Design review of a minibinder against a DUF4823 domain-containing protein

The target was a DUF4823 domain-containing protein from a Saprospirales bacterium.

Target sequence: MLFLVSVSLISCSKEEPNDYYWGIASAQLNGSSWQSEPRAVTNKPYDQGIDFLLDRLDRNGYMKEGIFIYKIPPQVGRHPISQTEVRDIDSLSGANLFTMIDGDVLGDVYHPLEVTADNYLEITKMEGDEIWAEFQIAFVKVSKSPVANNYPDTIRLTQGKIHTRIIKPE

Starting binder: MNYDYISLKDLKKIIEENPEFKDKLLRLFREGKLYDPQIAKDVLKEFGVDIEDPDRAMLLVYYSIHAIFVK

Co-folded model of the target and the binder:
Amino acid sequence: MLFLVSVSLISCSKEEPNDYYWGIASAQLNGSSWQSEPRAVTNKPYDQGIDFLLDRLDRNGYMKEGIFIYKIPPQVGRHPISQTEVRDIDSLSGANLFTMIDGDVLGDVYHPLEVTADNYLEITKMEGDEIWAEFQIAFVKVSKSPVANNYPDTIRLTQGKIHTRIIKPE
Amino acid sequence: MNYDYISLKDLKKIIEENPEFKDKLLRLFREGKLYDPQIAKDVLKEFGVDIEDPDRAMLLVYYSIHAIFVK
């Protein structure tokens, strides 16, 4: 126990060659500290913007919950996230929060609250393949997990910060 | 039948084992059309995966496709 804890805290491991998750994502979730493993993706050749995938993993590496923020224009600036219905594939940024059952089955699904004008992701810097962003999104549950859990009907993420890399699909 | 609670692992396997399904999903993914919940639902149903909730369909498809095509 003590030896393993010491090794983990020192971060001596370099057995992590996988670039899938890279960087830091954090926020306040309903006033409590929240962190996740981030990545970003662009979609070439059609360049549909940048998708941010913020996955919170358990100690075994399985996903417990995720935040998917999609179709963000690839430019520095504040981008609104306002749609709970996405029918216009050409123009609108959106987001979902969702929970997972055993890391593999989709549980709860949340949509952005329509009535708030204060949902956004702001790209603050882009440099090479790295991207820095800040975000703020209020969510409401629209689909319940088949398994009971303690996730509230409304989740507010504030003081969101992302620093990650943009990965291109093959 | 209702696949609303299909696992990501099982959906990924169905996609990888059917080249026509995989090719159509890849095209829709590259065109940015898989963000539309109804399009995601319709394409899954075309290939026998009938998910009743469109928002679940969109997330399941996107995360499955992302795991297959983004390295």

All structures and outcomes here were computed rather than measured, so every statement about binding is a prediction from a modelled interface.

In round 1, the L59I and Y63N variant was predicted to bind far more weakly than the starting design, the incumbent. Both positions lay in the binder's fourth helix. Leu59 had rested against the target's Phe68, Asn96, Phe98, Leu106 and Val109, while Tyr63 had met target Leu53, Met63, Phe68 and Phe98 and hydrogen-bonded to Asp55. The variant could not be placed reliably, and this round alone could not separate the substitutions.

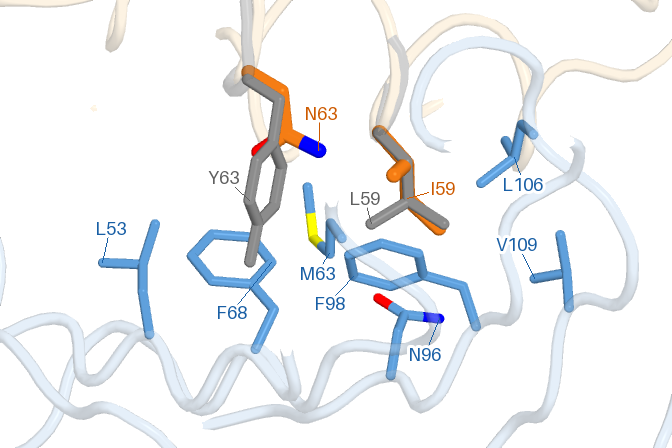
L59I and Y63N overlaid on the incumbent's pose near target Leu53, Phe68 and Phe98, with old side chains gray, new ones orange and target residues blue. These views use one predicted model apiece and draw its polar contacts as dashes; only those that persist from model to model count as bonds in the text.

As a variant of the incumbent, L59A was a weaker binder in the predictions. Alanine kept only target Leu106 among leucine's partners, probably leaving this largely hydrophobic patch underfilled.

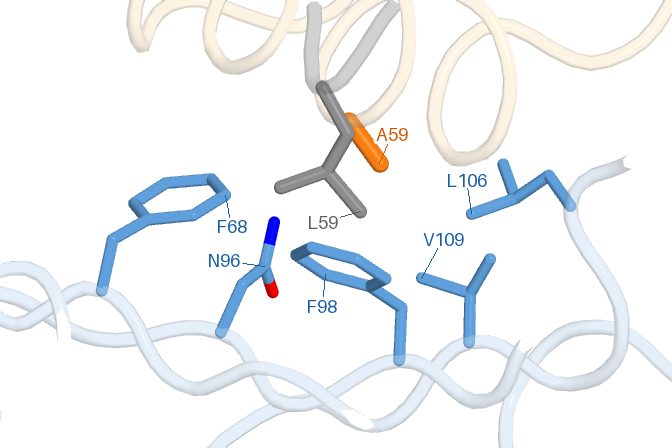
L59A with target Phe68, Phe98 and Leu106.

Predicted binding fell after L8N and G32N. Asn8, in the binder's first helix, kept the backbone hydrogen bonds to target Asp104 but lost leucine's contact with target Met100. Binder loop residue 32 settled against target Gln48, and binder Tyr62 left target Leu53. Neither substitution could be blamed individually.

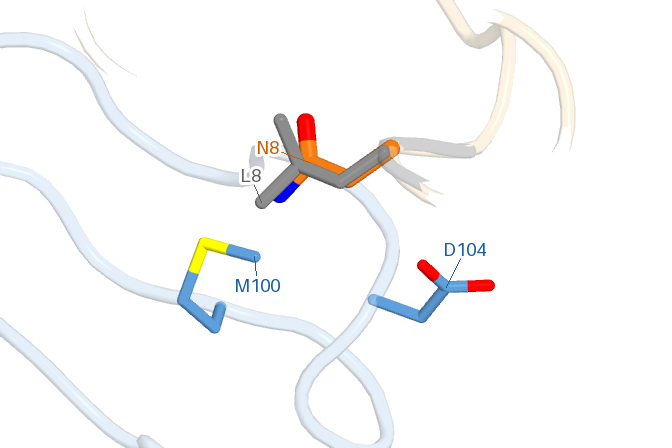
L8N with target Met100 and Asp104.

The Y5F and K33R mutant was expected to bind much as the incumbent did. In the binder's loops, Phe5 kept tyrosine's contact with target Pro146, suggesting that the hydroxyl was dispensable, and Arg33 newly reached target Ile89.

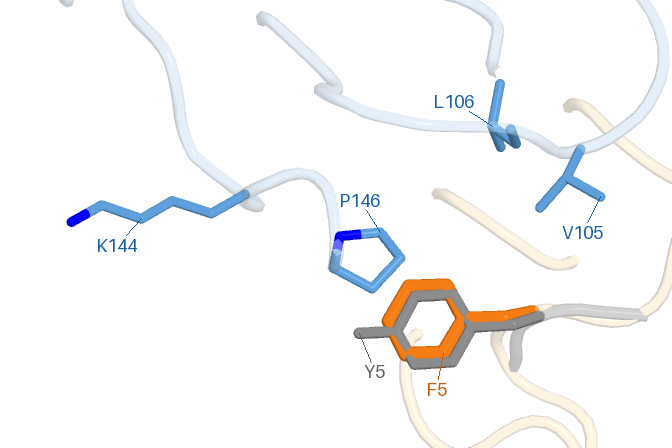
Y5F with target Val105, Leu106 and Pro146.

The F29Y variant, set against the incumbent, was modelled as an equivalent binder. Either ring in the binder's second helix lay against target Asn43 and Pro169, and the backbone hydrogen bond to Asn43 remained. Binder Leu8 lost target Met100 here without evident cost, so that contact was a poor explanation for round 3.

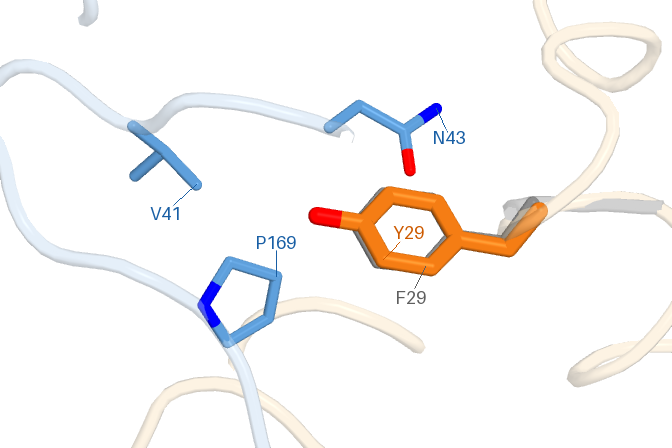
F29Y with target Val41, Asn43 and Pro169.

As a variant of the incumbent, R56Y was a far weaker predicted binder. Arg56, in the binder's fourth helix, had hydrogen-bonded to target Ser143 and the backbone of Leu106 and Gly107. Tyrosine retained only the interactions with Leu106. Binder Asp53 also lost target Ser143, and binder Leu59 lost target Leu106, suggesting that the rigid ring disturbed its neighbours.

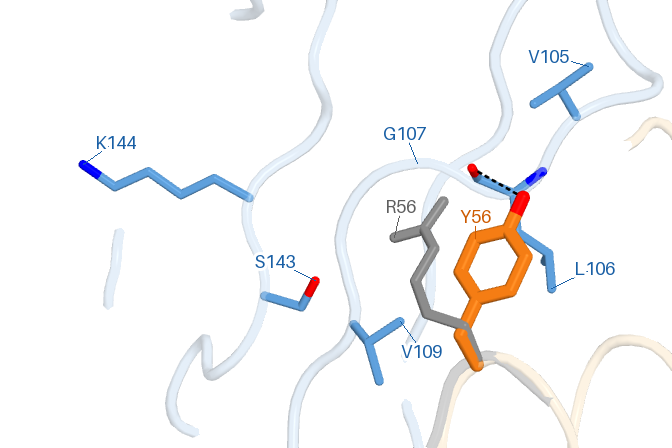
R56Y with target Leu106, Gly107 and Ser143.

Predicted binding was reduced after L59F and L60F. Binder Phe59 kept leucine's partners except target Val109, while the adjacent Phe60 only grazed target Leu106, against which leucine had rested. Binder Met58 and Tyr62 also lost contacts. The rings may together have been too bulky for a close fit.

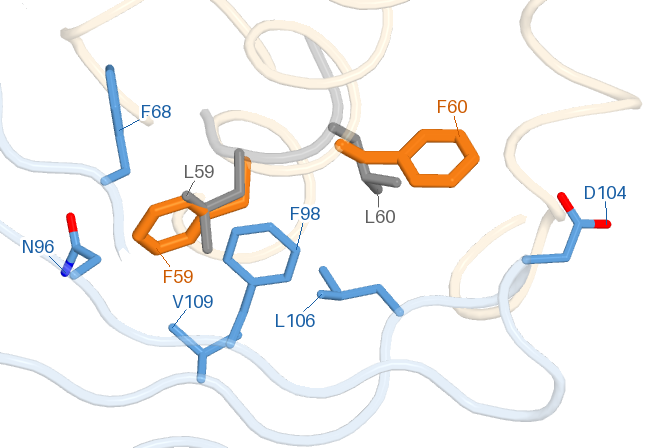
L59F and L60F with target Phe68, Phe98, Leu106 and Val109.

The R30K and V70T mutant was expected to match the incumbent. Lys30, in the binder's second helix, exchanged a hydrogen bond to the target's Glu170 backbone for contact with Tyr46. Thr70, in the fourth helix, lost target Ile167, but kept Val41 and Pro169 and hydrogen-bonded to Arg39. Gains and losses may have balanced.

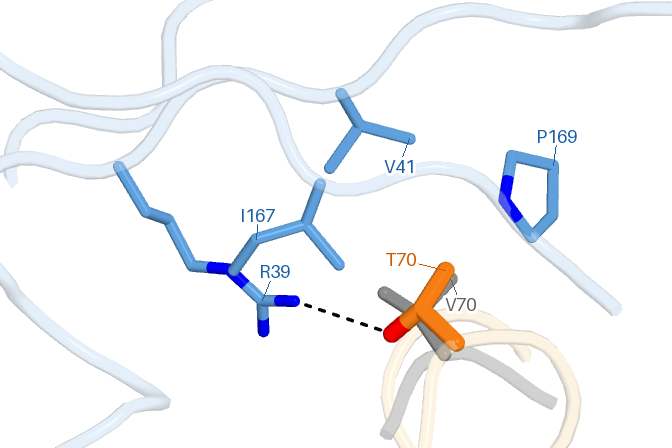
V70T with target Arg39, Val41, Ile167 and Pro169.

Set against the incumbent, the L8M and D36N variant was computed to bind equally well. Binder Met8 preserved both the hydrophobic contact with target Met100 and the backbone bonds to Asp104. Asn36, in a binder loop, firmed up a marginal contact with target Ile89.

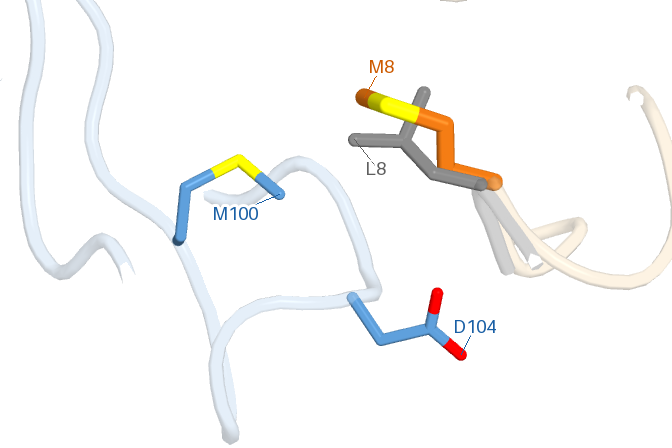
L8M with target Met100 and Asp104.

In round 10, R56Q with H66M gave a predicted binder about as effective as the incumbent. Binder Gln56 still touched target Leu106 but made none of arginine's hydrogen bonds. Further along the same helix, Met66 kept target Tyr20 and Val41 but lost histidine's hydrogen bond to Tyr20 and its contacts with Arg39 and Leu53. The lost contacts did not explain the level result.

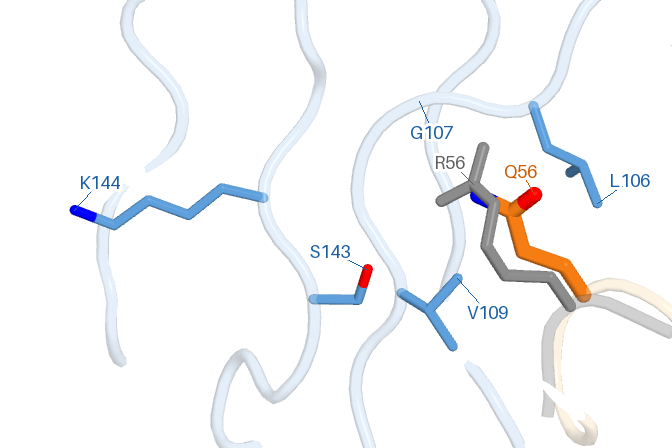
R56Q with target Leu106, Gly107 and Ser143.

Predicted binding was essentially unchanged after L59I alone. Binder Ile59, equal to leucine in size and similarly hydrophobic, kept every target partner except Phe68. This pointed to Y63N as the main liability in round 1, presumably because asparagine could not cover the hydrophobic surface under the tyrosine ring.

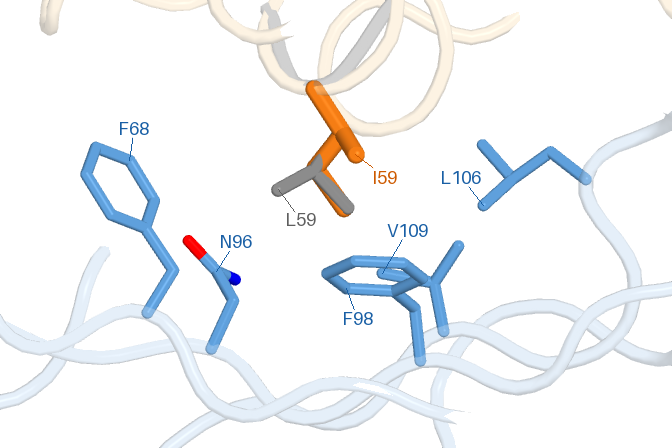
L59I with target Phe68, Phe98, Leu106 and Val109.

The R56E mutant was expected to bind less avidly than the incumbent. Binder Glu56 touched target Leu106 but lost arginine's hydrogen bonds, plausibly because a carboxylate cannot donate to backbone carbonyls. Tyrosine had kept one such bond and fared worse still, so shape probably mattered too.

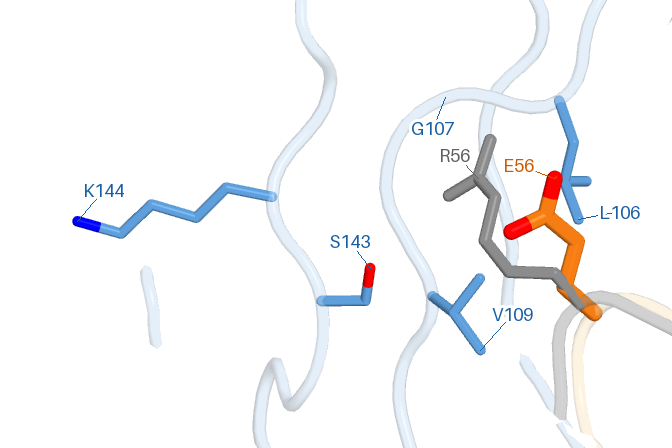
R56E with target Leu106, Gly107 and Ser143.

The H66M variant, set against the incumbent, was a stronger predicted binder and became the new incumbent. Binder Met66 contacted only target Val41, giving up Tyr20, Arg39 and Leu53, so the contacts did not explain the gain. A flexible, nonpolar side chain may have been easier to bury than histidine. The result also suggested that R56Q had cancelled this benefit in round 10.

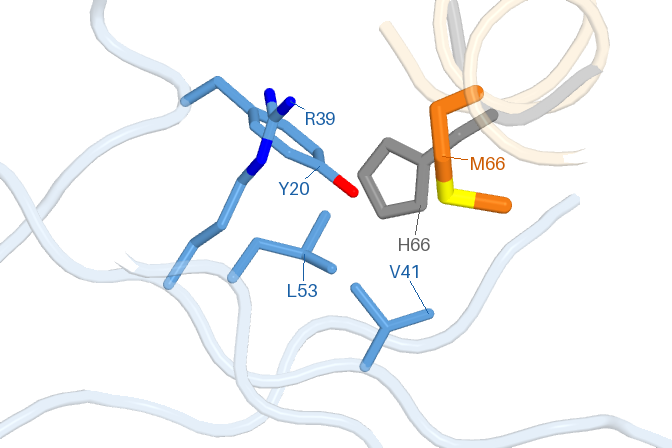
H66M with target Tyr20, Arg39, Val41 and Leu53.

As a variant of this incumbent, L26Y was an equally effective binder in the model and was not kept. Leu26, in the binder's second helix, had made no consistent target contact, and tyrosine merely brushed target Glu170.

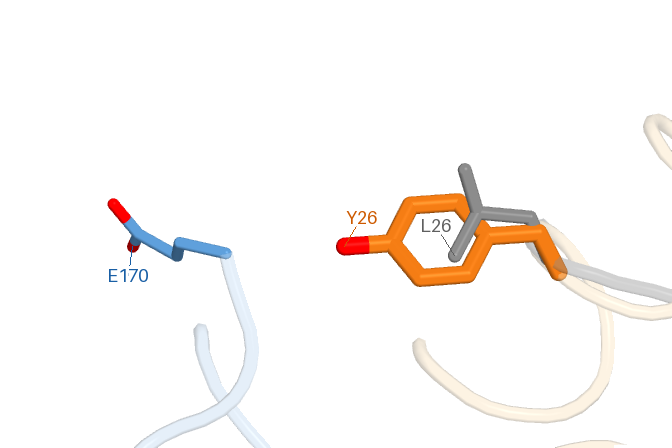
L26Y with target Glu170.

Predicted binding improved after F29W and Y62H, and both were carried forward with H66M. Binder Trp29 kept phenylalanine's interactions with target Asn43 and Pro169, and its larger ring also reached Val41. His62, in the binder's fourth helix, kept target Phe68 but lost Leu53 and the hydrogen bond to Asp51. The added hydrophobic coverage was a plausible cause, although neither substitution was tested alone.

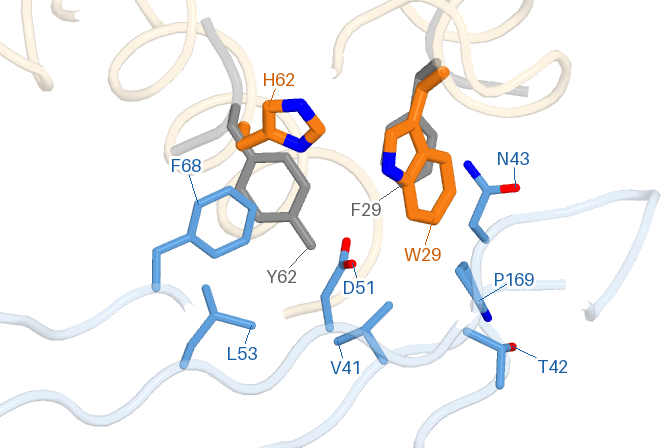
F29W and Y62H with target Val41, Asn43, Asp51, Phe68 and Pro169.

The G32H and L59R mutant was expected to bind far less avidly than the incumbent. No dependable binding arrangement emerged. Binder Gly32 had made no stable target contact, whereas Leu59 had sat among target Phe68, Phe98 and Leu106. Burying a charge there was the likelier problem, though replacing a loop glycine could also have strained the binder.

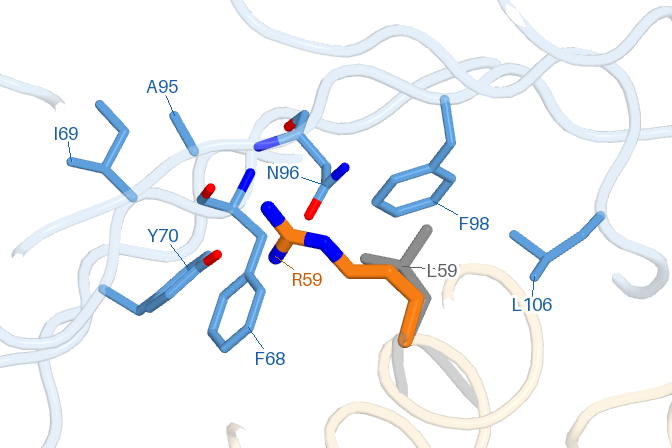
L59R overlaid on the incumbent's pose near target Phe68, Phe98 and Leu106.

The K9R variant was predicted to be equivalent to the incumbent and was not kept. Arg9, in the binder's first helix, retained the backbone hydrogen bond to target Asp104 and added a salt bridge. Binder Ser7 lost its own hydrogen bond to that residue, perhaps offsetting the gain.

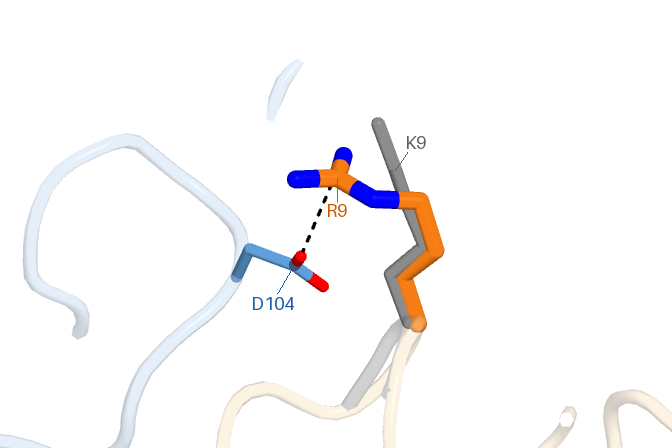
K9R with target Asp104.

The best design carried F29W, Y62H and H66M. It was predicted to bind better than the starting design, with a confidently modelled interface.

Final binder: MNYDYISLKDLKKIIEENPEFKDKLLRLWREGKLYDPQIAKDVLKEFGVDIEDPDRAMLLVHYSIMAIFVK

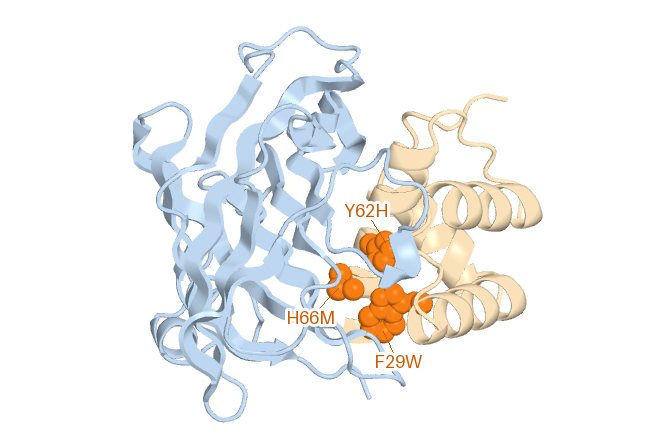
The final complex, with the target pale blue, the binder pale orange and the side chains changed by F29W, Y62H and H66M as orange spheres.

Overall, the predictions favored an interface carried by the binder's fourth helix. Position 59 needed a medium aliphatic side chain, leucine or isoleucine, against target Phe98, Leu106 and Val109. Position 63 appeared to need its tyrosine, covering target Leu53, Met63 and Phe98 and bonding to Asp55. Arginine was preferred at 56, where it bonded to target Ser143 and the backbone of Leu106 and Gly107. Near target Val41, methionine was preferred to histidine at binder position 66, and Trp29 helped when paired with His62. The backbone of binder residues 8 and 9 held target Asp104 through several side-chain changes, and conservative substitutions at the periphery gained nothing.

The predictions argued against alanine at binder position 59, phenylalanine at both 59 and 60, and tyrosine or glutamate at 56. Less directly, they disfavored glutamine at 56, arginine at 59, asparagine at 63, and the pairing of asparagines at 8 and 32.